# Designing a minibinder for a MaoC-like domain protein

This site asks one small protein to satisfy several kinds of chemistry: an exposed strand edge that needs hydrogen-bond partners, helices that mix nonpolar and charged side chains, and loops with accessible backbone. The target is a MaoC-like domain-containing protein from Actinomycetes, and the binder has 68 residues.

Target sequence: MTTVLRMTFGQDDVDRFGRFSGGDGRIHTDPGYARSTPFGRTLVQGMLLVALVERAVELVESPARADSRLDVTFVAPVGVGDEVAITHTRKGTSARFEATTSAGTVLVAVLHPTEETQWP

Starting binder: MKRIRRTFPLSPSQPSARVALAAYARARELGISVEEVERELEEGGTLREIRALFAALELTDEELAELA

The predicted pose of the binder on its target:
């Protein structure tokens, strides 16, 4: 298990990603609204976390691969200001990535090859 | 506590949120204008495809509440 990346997303990161991606609902972009929710803070978009994992994949996996699939399990929300650490473990022909904060695991992602080769 | 699963295809030949975010994050790390990167992606049509992917795959407010 190896830590590949650490990232803390600020509100300006979340706002810009929301503008860019269209994922700009109030839970992500309106701190006043977010204070009224059980989370108490604005939340990082799930797709922004996935993009961070994809960057981790670029850092630790061979580039010129065939098509792949990233199977993501969202476990817990991530608030603006939380530091996210991405760890990596190789598992045979697949690779496991785990995103954690001080509150524990927030996301698990598994990268699978999508080649048409028969497996034993 | 509820877990939510999504599958994201990664293809070297197709745009993805990864391509856009990698360009965005690289611009931030290198001090290149983020607005310029966004403009280039919009002009290339890649942004439309990323927004369609986001709309299909992003967690809804209800799904976020289920994670809490």
């Amino acid at each position: 298990m190896t830590t590949v990346l650490r990232m803390t997303f600020g509100q300006d990161d979340v706002d810009r990603f929301g503008r860019f991606s269209g994922g700009d609902g109030r839970i992500h972009t309106d701190p006043g609204y977010a204070r009224s929710t059980p989370f108490g803070r604005t939340l990082v978009q799930g797709m922004l976390l996935v993009a961070l994992v994809e960057r981790a994949v670029e850092l630790v996996e061979s580039p010129a691969r065939a098509d792949s699939r990233l199977d993501v399990t969202f476990v817990a929300p991530v608030g603006v200001g939380d530091e996210v650490a991405i760890t990596h473990t190789r598992k045979g022909t697949s690779a496991r990535f785990e995103a954690t904060t001080s509150a524990g695991t927030v996301l698990v992602a598994v990268l699978h090859p999508t080649e048409e080769t028969q497996w034993p | 506590m509820k877990r939510i699963r999504r599958t994201f295809p990664l293809s070297p030949s197709q745009p993805s949120a990864r391509v856009a975010l990698a360009a965005y994050a690289r611009a931030r790390e290198l001090g290149i204008s983020v607005e310029e990167v966004e403009r280039e992606l919009e002009e290339g049509g890649t942004l439309r495809e990323i927004r369609a992917l986001f709309a299909a795959l992003e967690l809804t407010d209800e799904e976020l509440a289920e994670l809490a």

All structures and effects on binding here are computed rather than measured, and may be mistaken. Each candidate is made from the best design so far and compared with it, and only improvements are carried forward. Replaced residues belong to the binder, and their partners to the target.

## 1. Positions 10 and 58

The first candidate puts methionine in place of Leu10, which pairs backbones with target Ser68, and lysine in place of Glu58, which hydrogen-bonds to the backbone of target Gly46 and Met47. The pair is predicted to be harmful. No reliable bound structure emerges. Lysine cannot accept hydrogen bonds as glutamate does, a plausible cause, although neither replacement is tested alone.

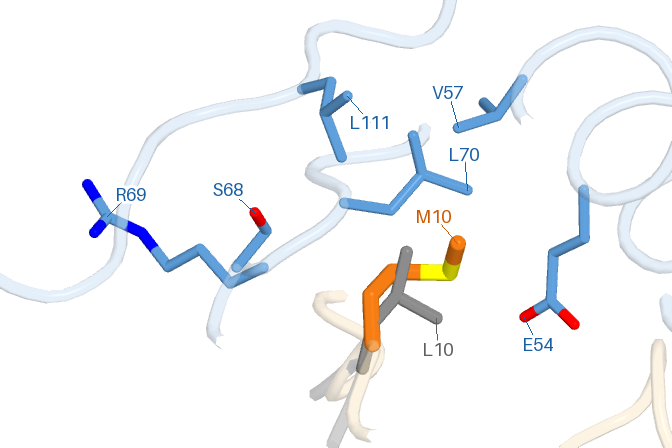
Methionine (new, orange) in place of Leu10 (old, gray), with target Ser68, Arg69 and Leu70 in blue. Here and below, any dashes link polar atoms that lie close in one sampled model; the text goes by what most predictions agree on, which may be fewer bonds.

## 2. Position 28

Leucine goes in place of Arg28, which forms a salt bridge from the first helix to target Asp13. This is predicted to be very helpful, and it is carried forward. Leu28 rests against target Met7, suggesting that nonpolar packing is worth more here than a charge pair that must compete with water.

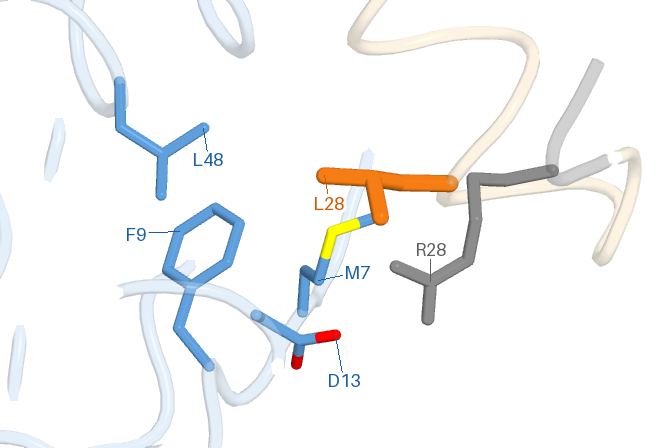
Leucine in place of Arg28, with the old binder overlaid on the new pose, near target Met7, Phe9 and Asp13.

## 3. Positions 21, 28 and 47

This candidate has arginine in place of Leu21, asparagine in place of Leu28 and valine in place of Leu47. Leu21 touches target Phe17, Ala51 and Glu54, while the other leucines meet target Met7 and Phe20, respectively. Together they are predicted to be very harmful. The binder cannot be placed with confidence, perhaps because several nonpolar contacts are disturbed at once.

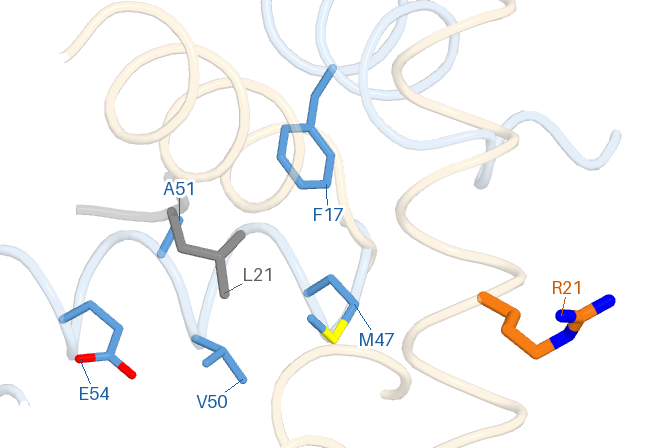
Arginine in place of Leu21, overlaid on the earlier pose, near target Phe17, Ala51 and Glu54.

## 4. Positions 7 and 64

Serine goes in place of Thr7, a strand residue that touches target Arg69 and hydrogen-bonds to Asp71. Tyrosine goes in place of Leu64, which meets target Leu43 from the fourth helix. The combination is predicted to be helpful and becomes the best design so far.

Ser7 keeps the hydrogen bond. Tyr64 lies against target Ile27, His28, Phe39 and Leu43 and bonds to the backbone of Gly46. A large ring with a polar tip seems well suited to this pocket, though serine may share the credit.

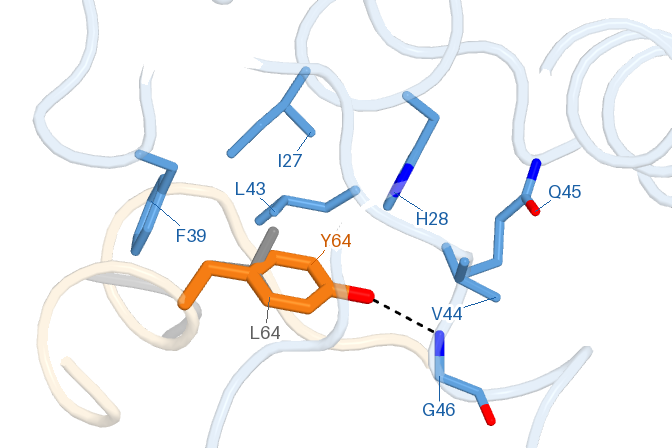
Tyrosine in place of Leu64, among target Ile27, His28, Phe39, Leu43 and Gly46.

## 5. Positions 16, 26 and 54

The replacements are arginine in place of Ser16, tyrosine in place of Arg26 and serine in place of Phe54. Ser16 has no lasting partner, Arg26 adjoins target Arg55, and Phe54 spreads from the third helix across target Phe17, Ser21 to Gly23, Gln45 and Met47. The set is predicted to be harmful. Arg16 finds no partner and Tyr26 keeps the same neighbor, but Ser54 reaches only target Ser21. Losing the phenyl ring is a likely but unproven cause.

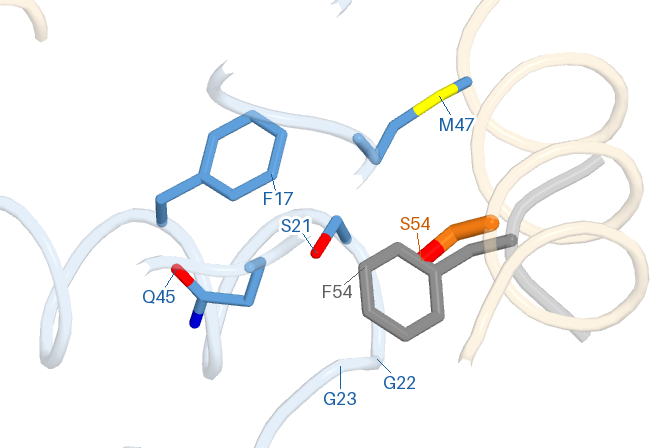
Serine in place of Phe54, near target Phe17, Ser21 and Met47.

## 6. Position 51

Methionine goes in place of Arg51, which hydrogen-bonds from the third helix to the backbone of target Arg19 and Phe20. It is predicted to be harmless, but offers no gain and is not kept. Met51 leans on target Phe20, and this packing may offset the lost bonds.

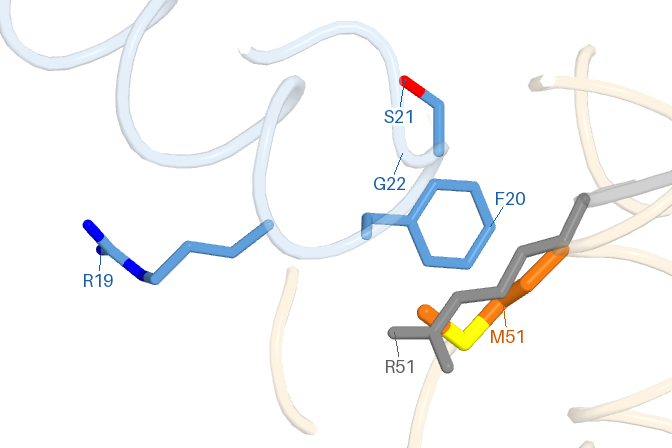
Methionine in place of Arg51, beside target Arg19, Phe20 and Ser21.

## 7. Positions 4 and 28

Here phenylalanine stands in place of Ile4, which pairs backbones with target Phe74, and arginine in place of Leu28, now touching target Met7 and Phe9. The candidate is predicted to be harmful. Phe4 preserves the strand pairing. Arg28 bridges to target Asp13 and bonds to the Thr8 backbone but leaves Phe9, possibly a poor trade.

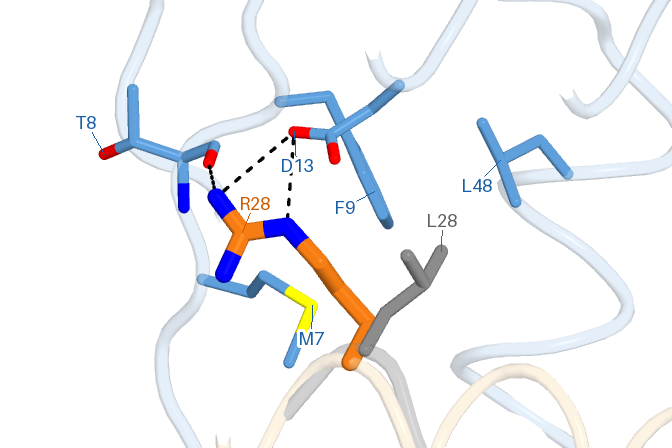
Arginine in place of Leu28, near target Met7, Thr8, Phe9 and Asp13.

## 8. Position 26

Leucine goes in place of Arg26, a first-helix residue lying against the similarly charged target Arg55. The replacement is predicted to be very harmful. Leu26 keeps that contact, while binder Leu10 loses target Ser68. The contacts do not explain why removing an apparent repulsion costs so much.

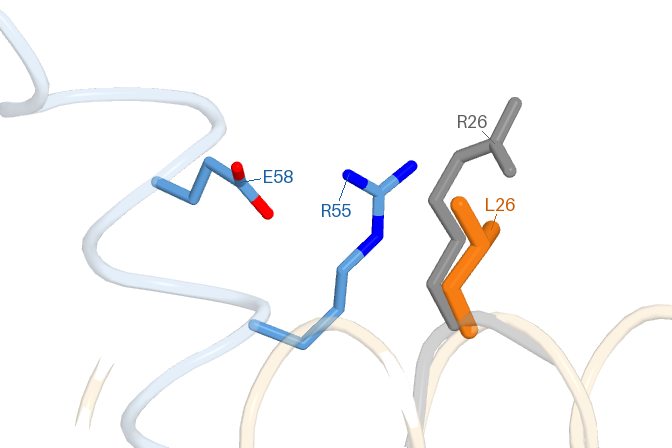
Leucine in place of Arg26, beside target Arg55 and Glu58.

## 9. Position 25

This candidate has leucine in place of Ala25, which faces target Ala51 from the first helix. The change is predicted to be harmful. Leu25 also reaches target Met7, Phe9, Leu52 and Arg55, but between closely packed helices, extra contacts may signal crowding.

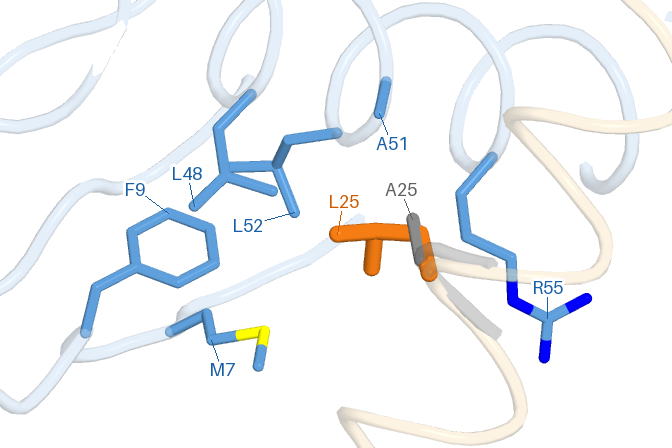
Leucine in place of Ala25, among target Met7, Phe9, Ala51, Leu52 and Arg55.

## 10. Positions 18, 35 and 59

Asparagine goes in place of Arg18, glutamine in place of Glu35 and glutamate in place of Leu59. Arg18 and Glu35 form salt bridges with target Glu54 and Arg16, respectively, and Leu59 touches target Phe74. This combination is predicted to be very harmful. Both bridges disappear and Glu59 has no consistent partner. Any of these losses could contribute.

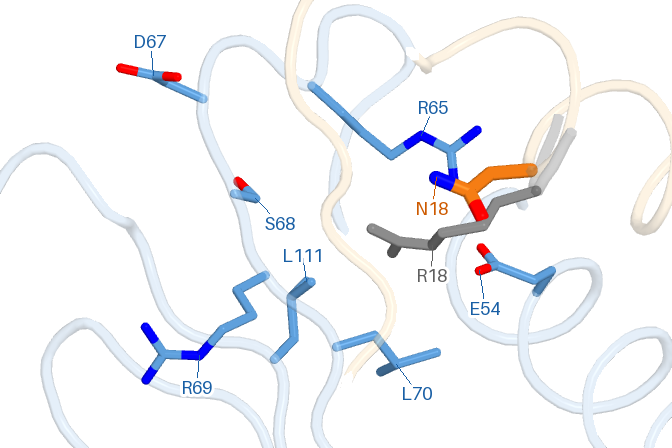
Asparagine in place of Arg18, near target Glu54 and Ser68.

## 11. Positions 28 and 58

Arginine in place of Leu28 is paired with aspartate in place of Glu58. The leucine covers target Met7 and Phe9, and the glutamate bonds from a loop to the backbone of target Gly46 and Met47. The result is predicted to be very harmful. Arg28 exchanges target Phe9 for Asp13. Asp58 touches target Met47 but seems too short to make the hydrogen bonds, though its share of the harm is unknown.

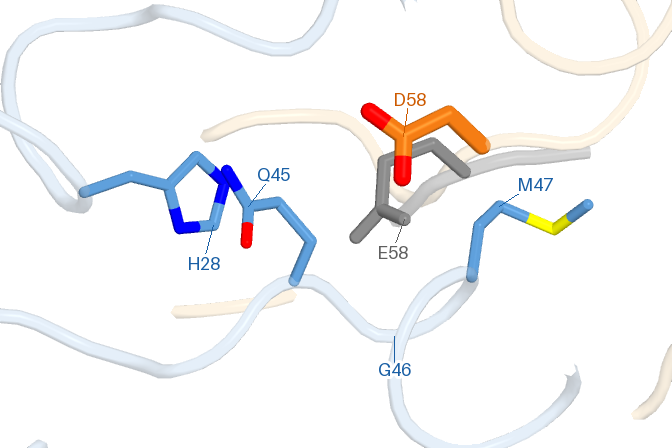
Aspartate in place of Glu58, beside target Gln45, Gly46 and Met47.

## 12. Position 28

The sole replacement is arginine in place of Leu28, the neighbor of target Met7 and Phe9. Alone, it is predicted to be very harmful. Arg28 bridges to target Asp13 but leaves the nonpolar patch and approaches the positive target Arg16. This mirrors candidate 2, and suggests that arginine could account for the losses in candidates 7 and 11.

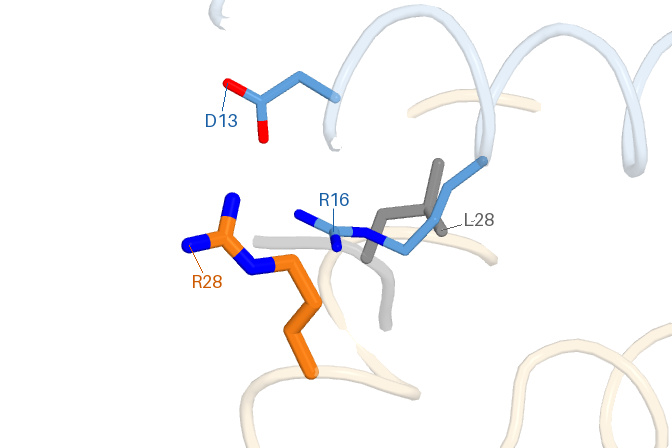
Arginine in place of Leu28, with the old binder overlaid on the new pose, near target Asp13 and Arg16.

## 13. Position 34

Glutamate goes in place of Val34, which rests on target Arg16 from the second helix. It is predicted to be very harmful. The complex has no dependable arrangement, so any explanation is tentative. Desolvating a carboxylate here may cost more than the nearby positive charge repays.

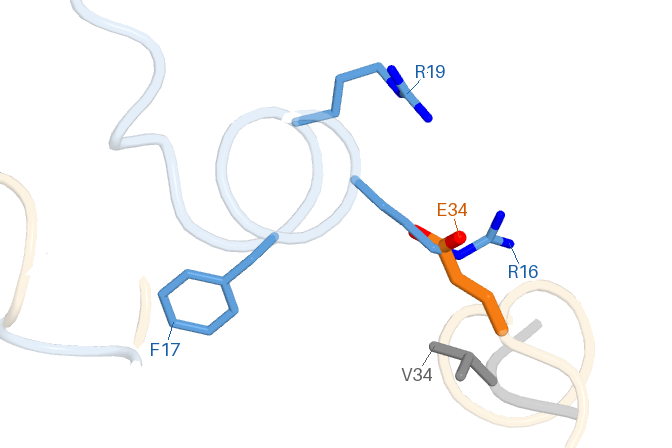
Glutamate in place of Val34, overlaid on the earlier pose, near target Arg16, Phe17 and Arg19.

## 14. Position 21

Tryptophan stands in place of Leu21, which contacts target Phe17 and Ala51 from the first helix. This candidate is predicted to be very harmful. Trp21 keeps target Ala51 but trades Phe17 for Met7 and Leu48, and binder Glu38 and Asp61 lose polar interactions. The bulky ring may shift the whole binder.

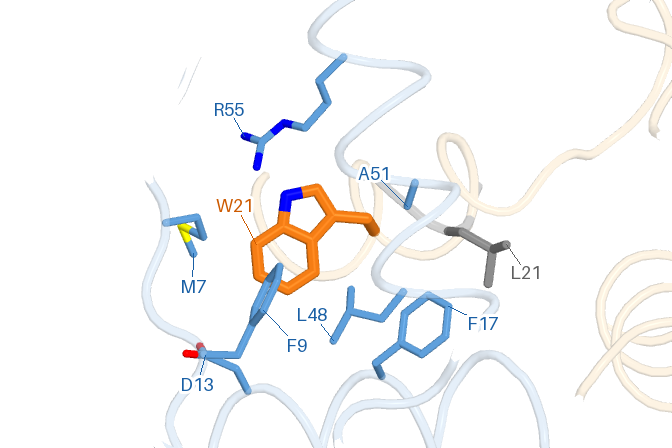
Tryptophan in place of Leu21, with the old binder overlaid on the new pose, near target Met7, Phe17, Leu48 and Ala51.

## 15. Position 8

Histidine goes in place of Phe8, a strand residue nestled among target Met47, Val50 and Val72. The swap is predicted to be harmful. His8 retains target Val50 and the backbone bond to Leu70, but loses Met47 and Val72. A smaller, more polar ring probably fills this hydrophobic site less well.

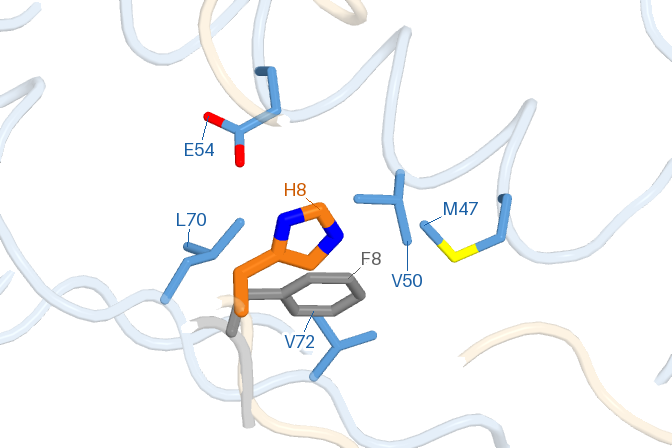
Histidine in place of Phe8, near target Met47, Val50, Leu70 and Val72.

## 16. Position 29

This candidate puts aspartate in place of Glu29, the salt-bridge partner of target Arg55. The replacement is predicted to be harmless, leaving the best design so far unchanged. Asp29 maintains the bridge, so either length of acidic side chain appears to serve.

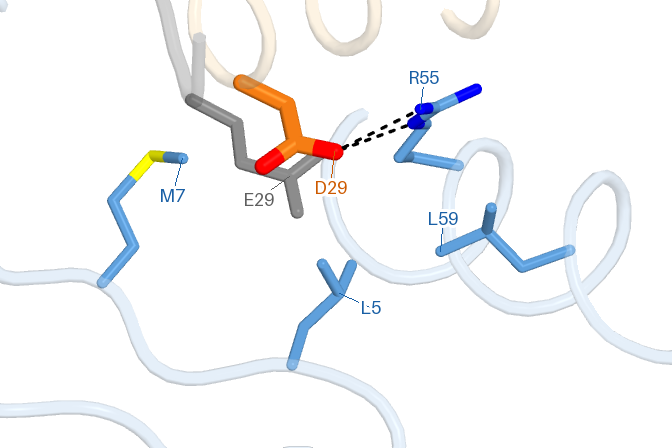
Aspartate in place of Glu29, near target Met7 and Arg55.

## 17. Position 21

Phenylalanine goes in place of Leu21, against target Phe17 and Ala51. It is predicted to be very harmful. Phe21 meets target Met47, Ala51 and Glu54 but, like tryptophan, loses Phe17. The site seems to need leucine's shape as well as its nonpolar character.

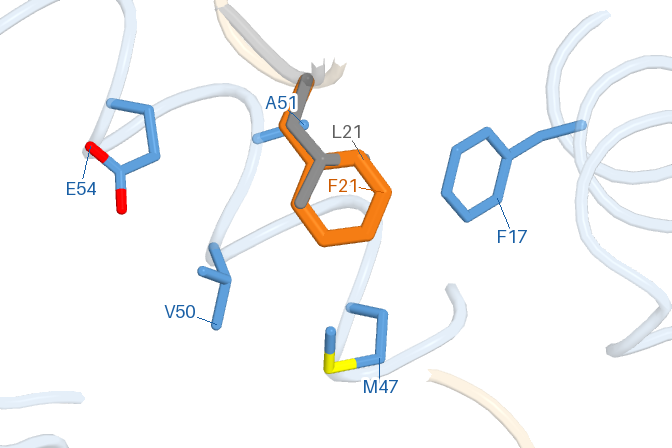
Phenylalanine in place of Leu21, among target Phe17, Met47, Ala51 and Glu54.

## 18. Positions 58 and 67

Tyrosine goes in place of Glu58, which bonds to the backbone of target Gly46 and Met47, and isoleucine in place of Leu67, which lies along target Phe74 to Pro77. Together they are predicted to be very harmful. Ile67 gives up only target Val75, whereas Tyr58 makes no lasting contact. As in candidates 1 and 11, the missing glutamate is a suspect whose effect is not isolated.

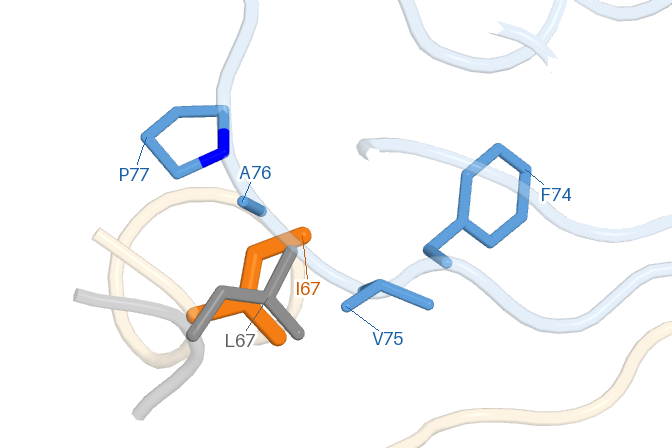
Isoleucine in place of Leu67, beside target Phe74, Val75, Ala76 and Pro77.

## 19. Positions 5, 38 and 65

This candidate has serine in place of Arg5, serine in place of Glu38 and leucine in place of Ala65. Arg5 grazes target Val72 and Thr73, Glu38 bridges to target Arg16 and touches Phe20, and Ala65 just reaches target Phe39. The set is predicted to be helpful and is kept.

Ser5 hydrogen-bonds to target Thr73, Leu65 settles against target Pro38 and Phe39, and Ser38 only brushes target Phe20. The new bond and nonpolar packing may outweigh the lost salt bridge, but no single replacement can take the credit.

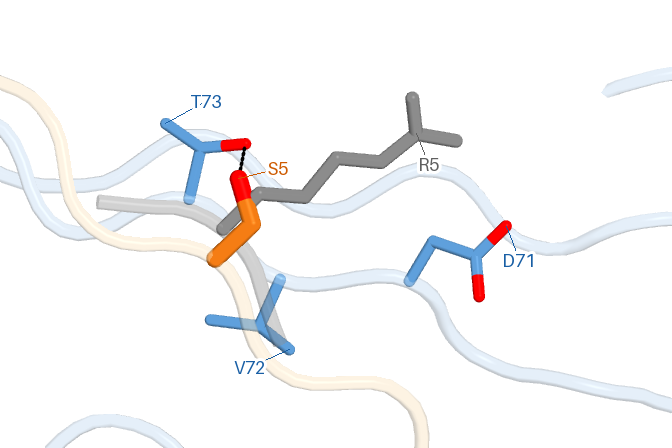
Serine in place of Arg5, beside target Asp71, Val72 and Thr73.

## What this target wants from a binder

Candidate 19 is the best design overall and is predicted to be far better than the start. It carries Ser5, Ser7, Leu28, Ser38, Tyr64 and Leu65, and its interface is modelled with confidence.

Final binder: MKRISRSFPLSPSQPSARVALAAYARALELGISVEEVSRELEEGGTLREIRALFAALELTDEEYLELA

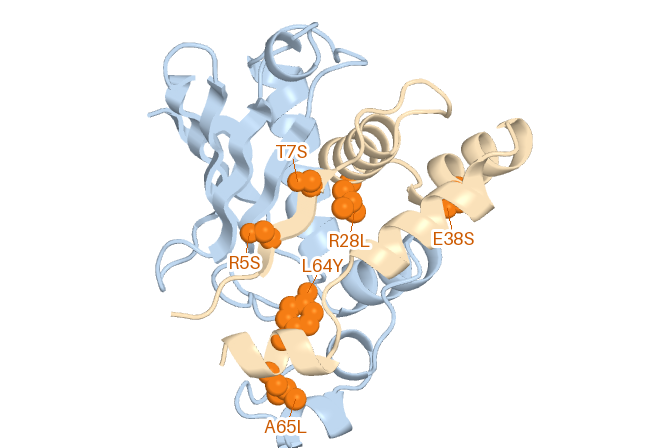
The final complex, with the target pale blue, the binder pale orange and side chains that differ from the start as orange spheres.

The predictions favor a binder strand whose backbone at positions 4, 6 and 8 pairs with target Phe74, Val72 and Leu70, with phenylalanine at position 8 covering the adjoining nonpolar surface. Along the first helix, they favor leucine at 21, a small residue at 25 and, most clearly, leucine over arginine at 28, beside target Met7.

With less certainty, because the evidence comes from combined replacements, they favor binder Arg18 opposite target Glu54, a phenyl ring at binder position 54, and glutamate at 58 to reach the backbone of target Gly46 and Met47. The same holds for binder Tyr64 and Leu65, which cover the region around target Ile27 and Phe39. Binder position 29 tolerates either acid, and 51 accepts methionine.

The predictions argue against aromatic rings at binder position 21, added bulk at 25, histidine at 8, leucine at 26 and glutamate at 34. Above all, they discourage giving up well-fitted nonpolar packing merely because an opposite charge lies nearby.